# Side-chain substitutions in a minibinder against BacA

Target, the bacilysin biosynthesis protein BacA from Gammaproteobacteria (possibly a single domain): MHLNDSYECARENIKDEKGLLIVANAYPNINEFYMDTKLKLLATFFYDTPLYGLVANKTLPDRPLYIASHPAPIPLIEELLPAGISVERIVKMSSTSAAAHAVAIGEVDIALTTEVAARIHNLDFVSPTRPIHMLWSVFASHIR

Starting design, a 63-residue minibinder: DEIDDVDVDVTDDPDFVTITLRLRADGERVVVTVSIPRDDIDAFDDAPFFWVELDGRTVTVRR

Predicted structure:
Amino acid sequence: MHLNDSYECARENIKDEKGLLIVANAYPNINEFYMDTKLKLLATFFYDTPLYGLVANKTLPDRPLYIASHPAPIPLIEELLPAGISVERIVKMSSTSAAAHAVAIGEVDIALTTEVAARIHNLDFVSPTRPIHMLWSVFASHIR
Amino acid sequence: DEIDDVDVDVTDDPDFVTITLRLRADGERVVVTVSIPRDDIDAFDDAPFFWVELDGRTVTVRR
Repeated sequence: MHLNDSYECARENIKDEKGLLIVANAYPNINEFYMDTKLKLLATFFYDTPLYGLVANKTLPDRPLYIASHPAPIPLIEELLPAGISVERIVKMSSTSAAAHAVAIGEVDIALTTEVAARIHNLDFVSPTRPIHMLWSVFASHIR
Repeated sequence: DEIDDVDVDVTDDPDFVTITLRLRADGERVVVTVSIPRDDIDAFDDAPFFWVELDGRTVTVRR
């Protein structure tokens, strides 16, 4: 039962008022919105995410690295890692901001995070950056 | 009660993404403009969605 309390809160707000719900289609529980009989998909649009990249607080050590990341964008790590870097462990984090924080306090060597989180934590990118080309959905409450 | 005939346009600048929805609500043409700070957009955070309230004269955006 994923995000049950959060989903129920969002539904209650929409049910009581005319409103729109705007959500990224990569959201793991998006099917709950498609299947909700109180919601109607009205529109979609493309909008790229902020840039993602690998950040570090210091010069990378010459050993297998600990890398923090939210689970969803982990596949980007293989694409972004510089050649010759060994991975000791990927540490799964609750958010891309949490991954950046883990680097900032020295718990891991690298984080996969966004340009926003990197700026907040005063971290430098050590890889190229890229967006994720993302589809977004607009749902409206359907009251009859 | 009914929302249909929706057209969406998206524009952005360094500080905001602006979503313009041109739709028909209860038979009337409505233009809804939603401006979201660019820093609040994260597709992989806890709940990457926004609730937008439509109270006739204002638009309120919440997470």

In the starting complex, the binder's fourth strand pairs with the target's backbone at Leu20 and Ile22. Its first two strands rest on target Phe45 and Tyr47, and its helix reaches target Thr96, Val116 and Arg119. All structures are computed, and every statement about binding is a prediction from the modeled interface, not a measurement.

Each variant is built on the current lead, initially the starting design, and compared with it. Substitutions are always in the binder.

## Phenylalanine 44 to leucine

Phe44, in the helix, packs against target Tyr52, His70, Ala72, Pro73 and Ile132. With leucine here, the binder is predicted to grip the target about the same, and the lead stands. Leu44 loses the packing on His70 but keeps its backbone hydrogen bond to that residue and the other contacts, suggesting that this patch needs no aromatic ring.

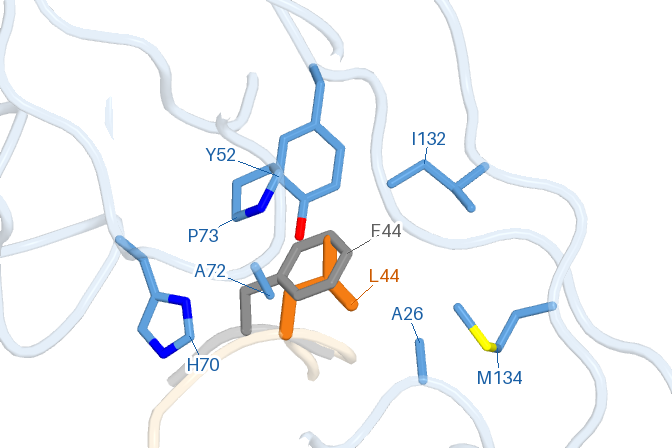
Phenylalanine 44 to leucine near target Tyr52, His70, Pro73 and Ile132, with the old side chain gray, the new one orange and target residues blue. Throughout, dashed lines are the polar contacts of just the one model drawn; the discussion ignores those that don't recur across predictions.

## Aspartate 39 to glutamine and aspartate 42 to lysine

In the helix, Asp39 packs on target Val116 and forms a salt bridge with Arg119, while Asp42 hydrogen-bonds to target Thr96. The variant is likely to bind about as well as the current lead and is not adopted. Gln39 only grazes target Val116, and Lys42 target Trp136, so the lost polar bonds appear dispensable in this pose.

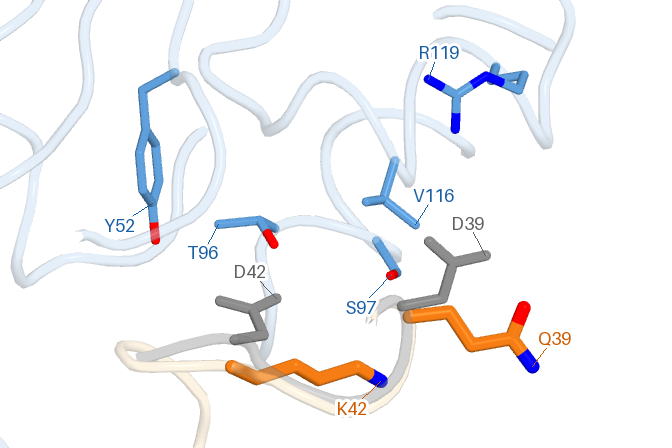
Aspartate 39 to glutamine and aspartate 42 to lysine, with target Thr96, Val116 and Arg119.

## Valine 10 to serine

Val10, in the first strand, rests on target Phe45. Relative to the current lead, serine is predicted to disfavor complex formation, and valine stays. Ser10 leaves Phe45 and only brushes target Tyr47. A small polar side chain probably covers this aromatic surface poorly, and serine also favors strands less than valine does.

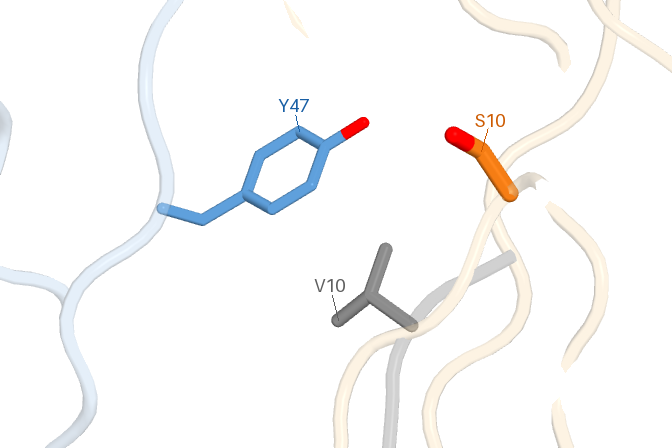
Valine 10 to serine beside target Tyr47, with the old binder superimposed on the new pose.

## Aspartate 39 to threonine and arginine 62 to tryptophan

Asp39 pairs with target Arg119, and Arg62, in the terminal loop, lightly touches target Asn13. With both substitutions, the modeled grip is about the same, so neither is kept. Thr39 retains the packing on target Val116 without the salt bridge. Trp62 finds no stable partner, suggesting that bulk alone adds little here.

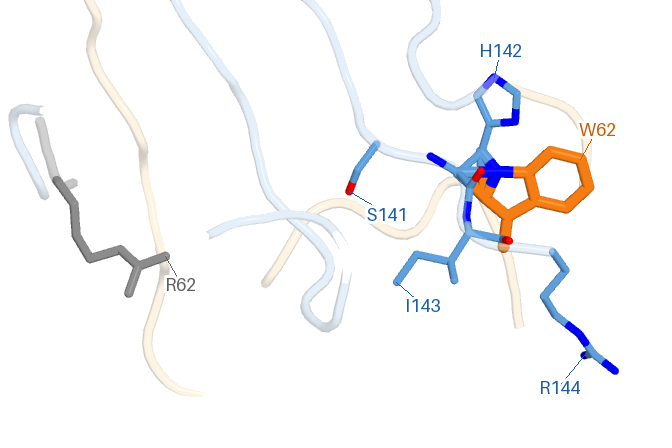
Arginine 62 to tryptophan with target Ser141 through Arg144, the old binder superimposed on the new pose.

## Aspartate 39 to valine and arginine 62 to histidine

The same residues, facing target Arg119 and Asn13, are replaced again. This variant is expected to bind about as avidly as the current lead, which remains in place. Val39 packs on target Val116 and His62 on target Ile14, while binder Phe49 and Trp51 lose target Ala10 and Asn13, respectively. Gains and losses may cancel.

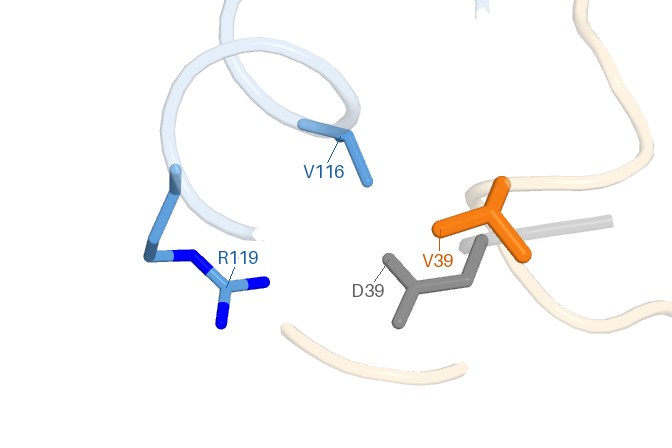
Aspartate 39 to valine beside target Val116 and Arg119.

## Leucine 21 to lysine and aspartate 45 to glutamate

Leu21, in the second strand, packs on target Leu20 and Val138, and Asp45, in the helix, skims target Ser95. The pair is predicted to disfavor complex formation strongly and is discarded. The variant has no reliably modeled placement on the target. A lysine charge against nonpolar side chains is a plausible cause, although Glu45 may contribute.

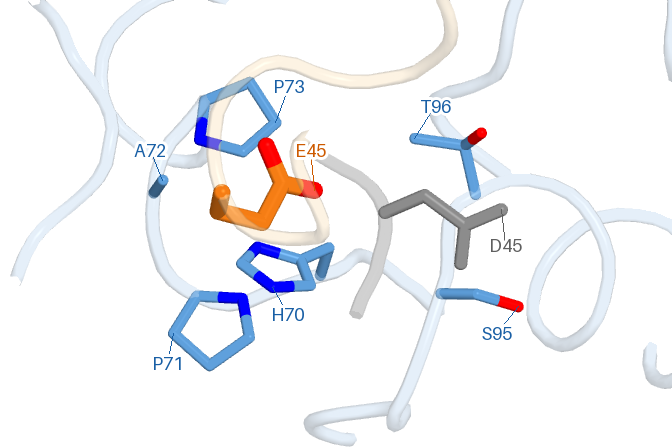
Aspartate 45 to glutamate near target His70, Ser95 and Thr96, with the variant superimposed on the earlier design's pose.

## Aspartate 45 to isoleucine and arginine 62 to tyrosine

Asp45 and Arg62 make only marginal contact, with target Ser95 and Asn13, respectively. With these substitutions, the binder is predicted to grip the target better, and it becomes the current lead.

Ile45 packs on target Thr49 and Pro50, while Tyr62 packs on target Ala10 and hydrogen-bonds to Asn13. The pose also shifts: binder Leu23 reaches target Leu20, binder Asp42 bonds to target Thr114, and binder Ile19 leaves target Phe45. Fuller contact at both substituted sites probably helps, but their contributions cannot be separated.

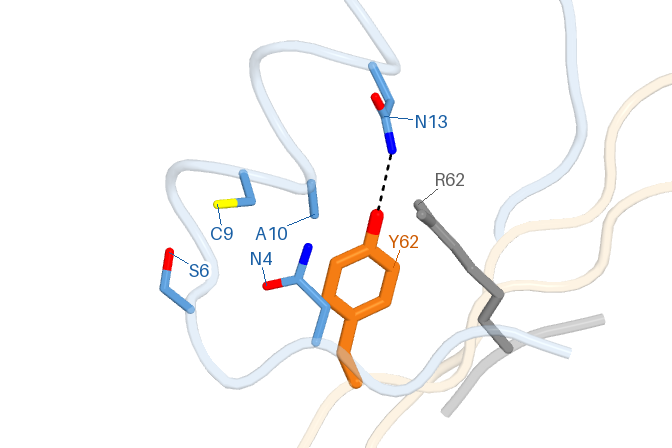
Arginine 62 to tyrosine near target Ala10 and Asn13, with the old binder superimposed on the new pose.

## Aspartate 26 to valine

Asp26, in a loop, forms a salt bridge with target Lys18. The valine variant is likely to bind far less avidly than the current lead and is dropped. Val26 scarcely reaches Lys18, and binder Asp1, Ile3 and Leu23 lose contacts too. The charge pair may anchor this edge of the interface, or aspartate may support the loop's shape.

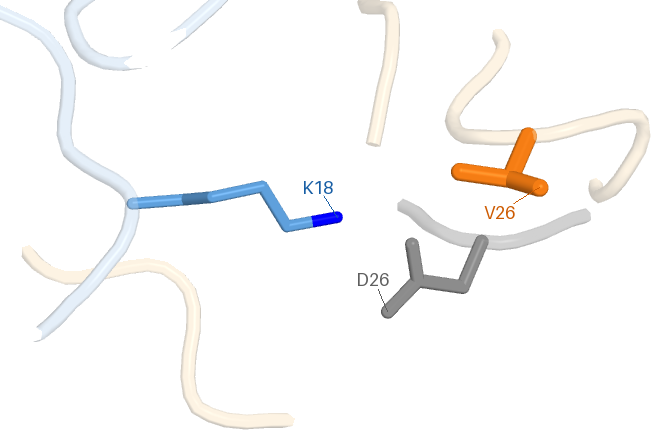
Aspartate 26 to valine beside target Lys18.

## Phenylalanine 44 to leucine and phenylalanine 50 to threonine

Phe44 now rests on target Met1. Phe50, in the fourth strand, packs on target Ile22 and bonds to its backbone. Relative to the current lead, the substitutions are predicted to disfavor complex formation sharply, and neither is retained.

Leu44 contacts target Trp136, Thr50 keeps both interactions with Ile22, and binder Asp1, Ile3 and Leu23 lose contacts. Threonine's smaller nonpolar surface is a reasonable suspect, but Leu44 was tolerated only in the earlier pose and cannot be excluded.

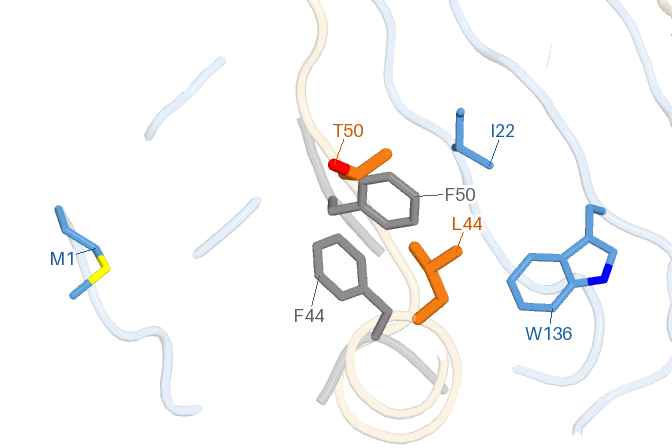
Phenylalanine 44 to leucine and phenylalanine 50 to threonine, with target Met1, Ile22 and Trp136.

## Leucine 23 to isoleucine and valine 59 to threonine

Leu23, in the second strand, packs on target Leu20, and Val59, in a loop, makes a backbone hydrogen bond with target His2. With both replaced, the predicted grip is worse, and the lead is unchanged. Neither new residue holds a lasting contact, and binder Leu21 loses target Val138. Isoleucine branches nearer the backbone and may not reach Leu20, though either substitution could be responsible.

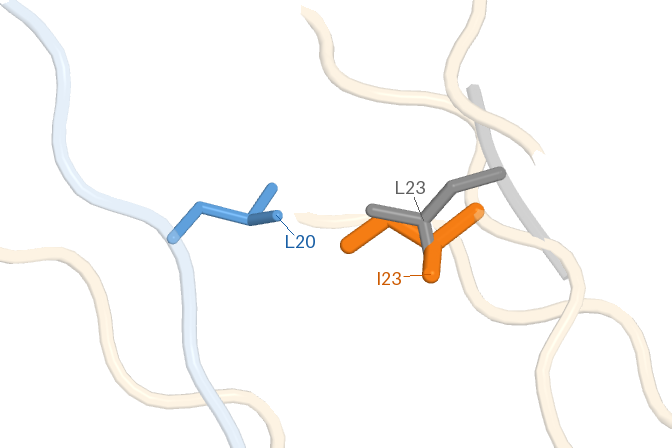
Leucine 23 to isoleucine beside target Leu20.

## Proline 48 to glycine

Pro48, in the loop just before the fourth strand, packs on target Tyr27 and makes a backbone hydrogen bond with Ala24. The glycine variant is expected to bind far more avidly and becomes the current lead.

Gly48 keeps the hydrogen bond and gives up the packing, while binder Phe49 gains target Ala10 and binder Trp51 gains target Asn13. Removing proline's rigid ring may let the strand settle more favorably. These contacts also come and go in other variants, so they do not explain the size of the effect.

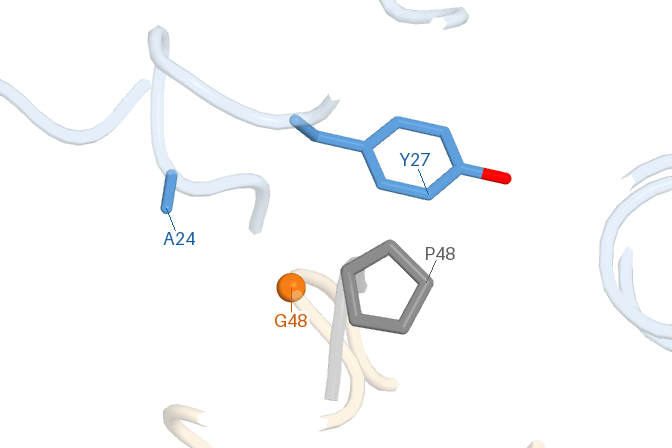
Proline 48 to glycine with target Ala24 and Tyr27.

## Glutamate 2 to aspartate and isoleucine 41 to valine

Glu2, in the opening loop, has no consistent partner, and Ile41, in the helix, grazes target Pro50 and Val116. The pair is predicted to leave complex formation essentially unaffected and is not carried forward. Asp2 brushes target His142 and Ile143, and Val41 packs on Pro50. Both substitutions preserve side-chain chemistry, which may explain the tolerance.

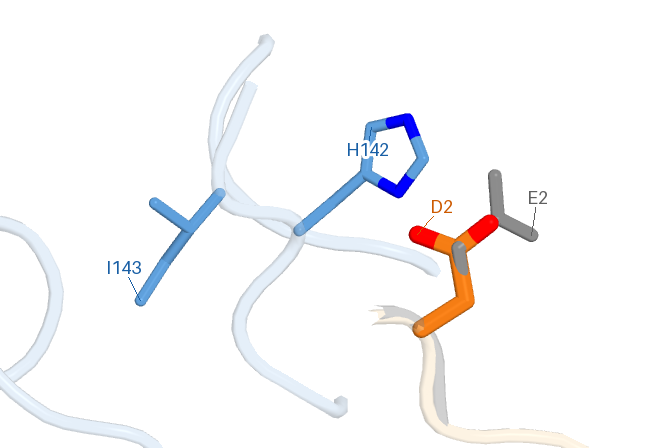
Glutamate 2 to aspartate near target His142 and Ile143.

## Aspartate 40 to glutamate

Asp40, in the helix, makes no persistent target contact. With glutamate, the computed grip is about the same, and the lead stands. Glu40 keeps the charge and only skims target Met1, consistent with a peripheral position.

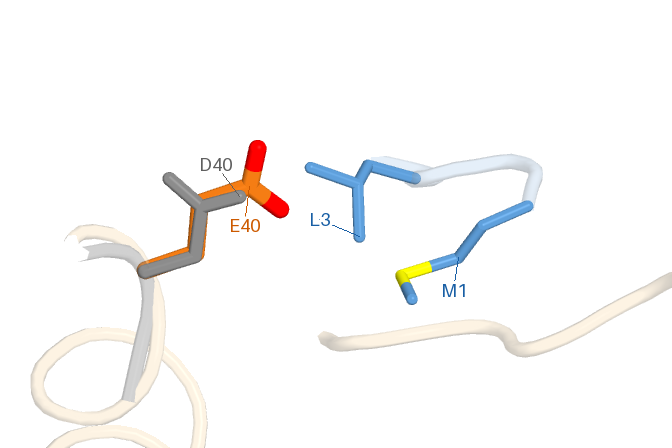
Aspartate 40 to glutamate near target Met1 and Leu3.

## Aspartate 1 to threonine and leucine 21 to methionine

Asp1 lies against target Lys18, and Leu21 against target Leu20, Ile22 and Val138. The variant is likely to bind about as well as the current lead and is set aside. Thr1 keeps Lys18 and adds a backbone hydrogen bond to target Ile143. Met21 loses Val138 but still covers Leu20 and Ile22, suggesting that another nonpolar side chain can serve here.

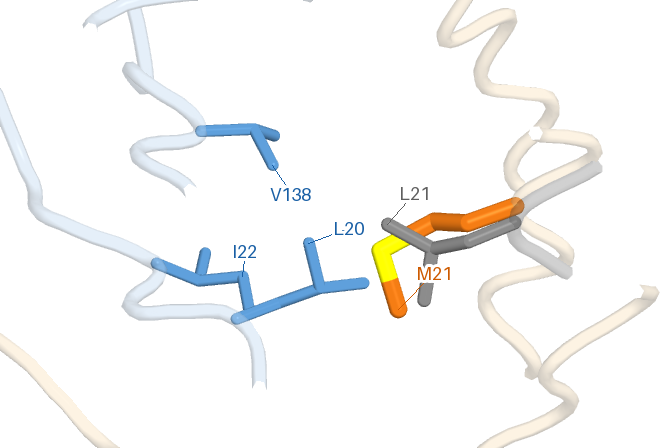
Leucine 21 to methionine with target Leu20, Ile22 and Val138.

## Arginine 38 to threonine

Arg38, in the helix, now only brushes target Tyr47 and Val116. Threonine is predicted to leave complex formation about unchanged and is not kept. Thr38 grazes target Val116 and Arg119. Arginine's starting salt bridge with target Glu115 is already absent, so there is probably little to lose.

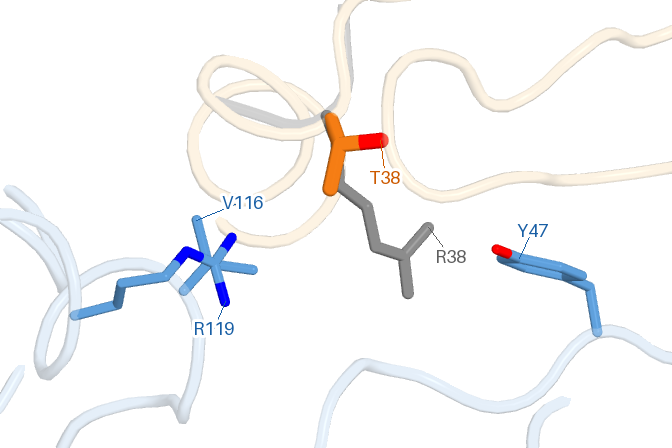
Arginine 38 to threonine near target Tyr47, Val116 and Arg119.

## Aspartate 1 to glycine

Asp1, at the amino terminus, packs on target Lys18. With glycine, the binder is predicted to grip about the same, and aspartate stays. Gly1 makes only glancing contact with target Lys18 and Ile143, implying that this side chain contributes little.

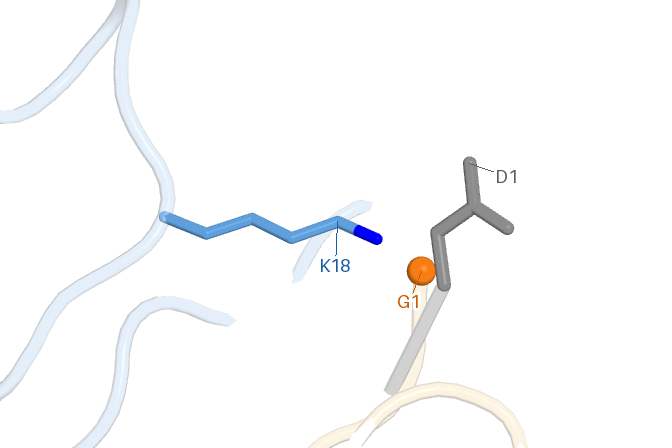
Aspartate 1 to glycine beside target Lys18.

## Leucine 54 to valine

Leu54, just after the fourth strand, packs on target Lys18, Gly19 and Leu20. The valine variant is expected to bind about as avidly as the current lead and does not replace it. Val54 packs only on Lys18 but also bonds to its backbone, which may offset the shorter reach.

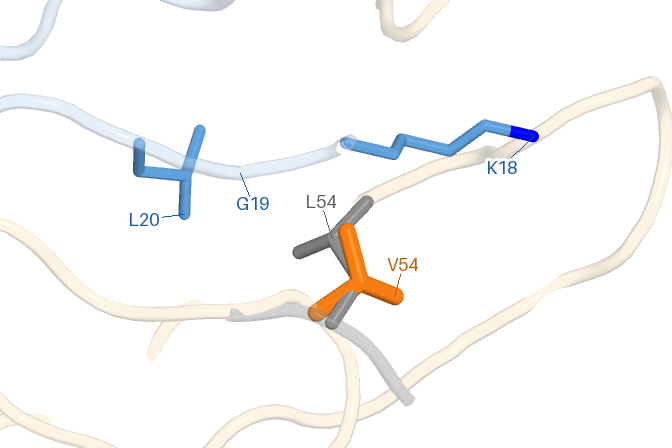
Leucine 54 to valine with target Lys18, Gly19 and Leu20.

## The best design and what the predictions favor

Best design overall: DEIDDVDVDVTDDPDFVTITLRLRADGERVVVTVSIPRDDIDAFIDAGFFWVELDGRTVTVYR

It carries aspartate 45 to isoleucine, proline 48 to glycine and arginine 62 to tyrosine. It is predicted to bind far better than the starting design, with a confidently modeled interface. In this model Ile45 packs on target Thr49 and Trp136, while Tyr62 no longer shows a steady contact.

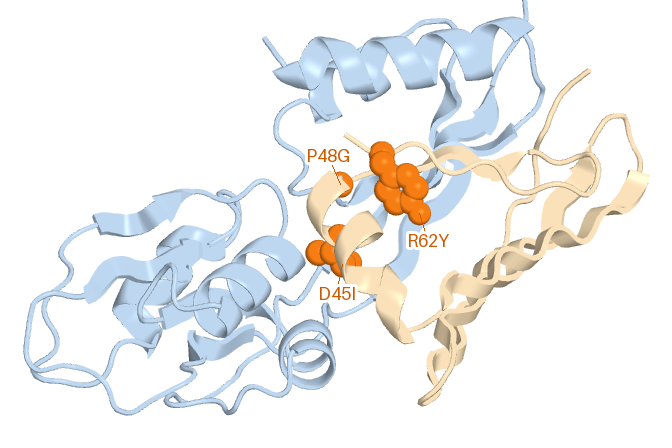
The final complex, with the target pale blue, the binder pale orange and side chains that differ from the start as orange spheres.

The predictions favor a binder that pairs its backbone with target Leu20, Ile22 and Ala24, with glycine rather than proline at position 48. Aromatic residues at binder positions 49 to 51 cover this target strand and the neighboring helix, although only Phe50 is varied, and never alone.

Nonpolar side chains are favored at binder position 10, against target Phe45 and Tyr47, and at positions 21 and 23, against target Leu20. Aspartate is favored at position 26, opposite target Lys18. Ile45 and Tyr62 are supported only as a pair. Binder positions 1, 2, 38 to 42 and 54 tolerate the replacements tried.

The predictions argue against serine at position 10 and against valine in place of the Asp26 salt bridge. Less certainly, because each comes with a second substitution, they disfavor lysine at 21, isoleucine at 23 and threonine at 50.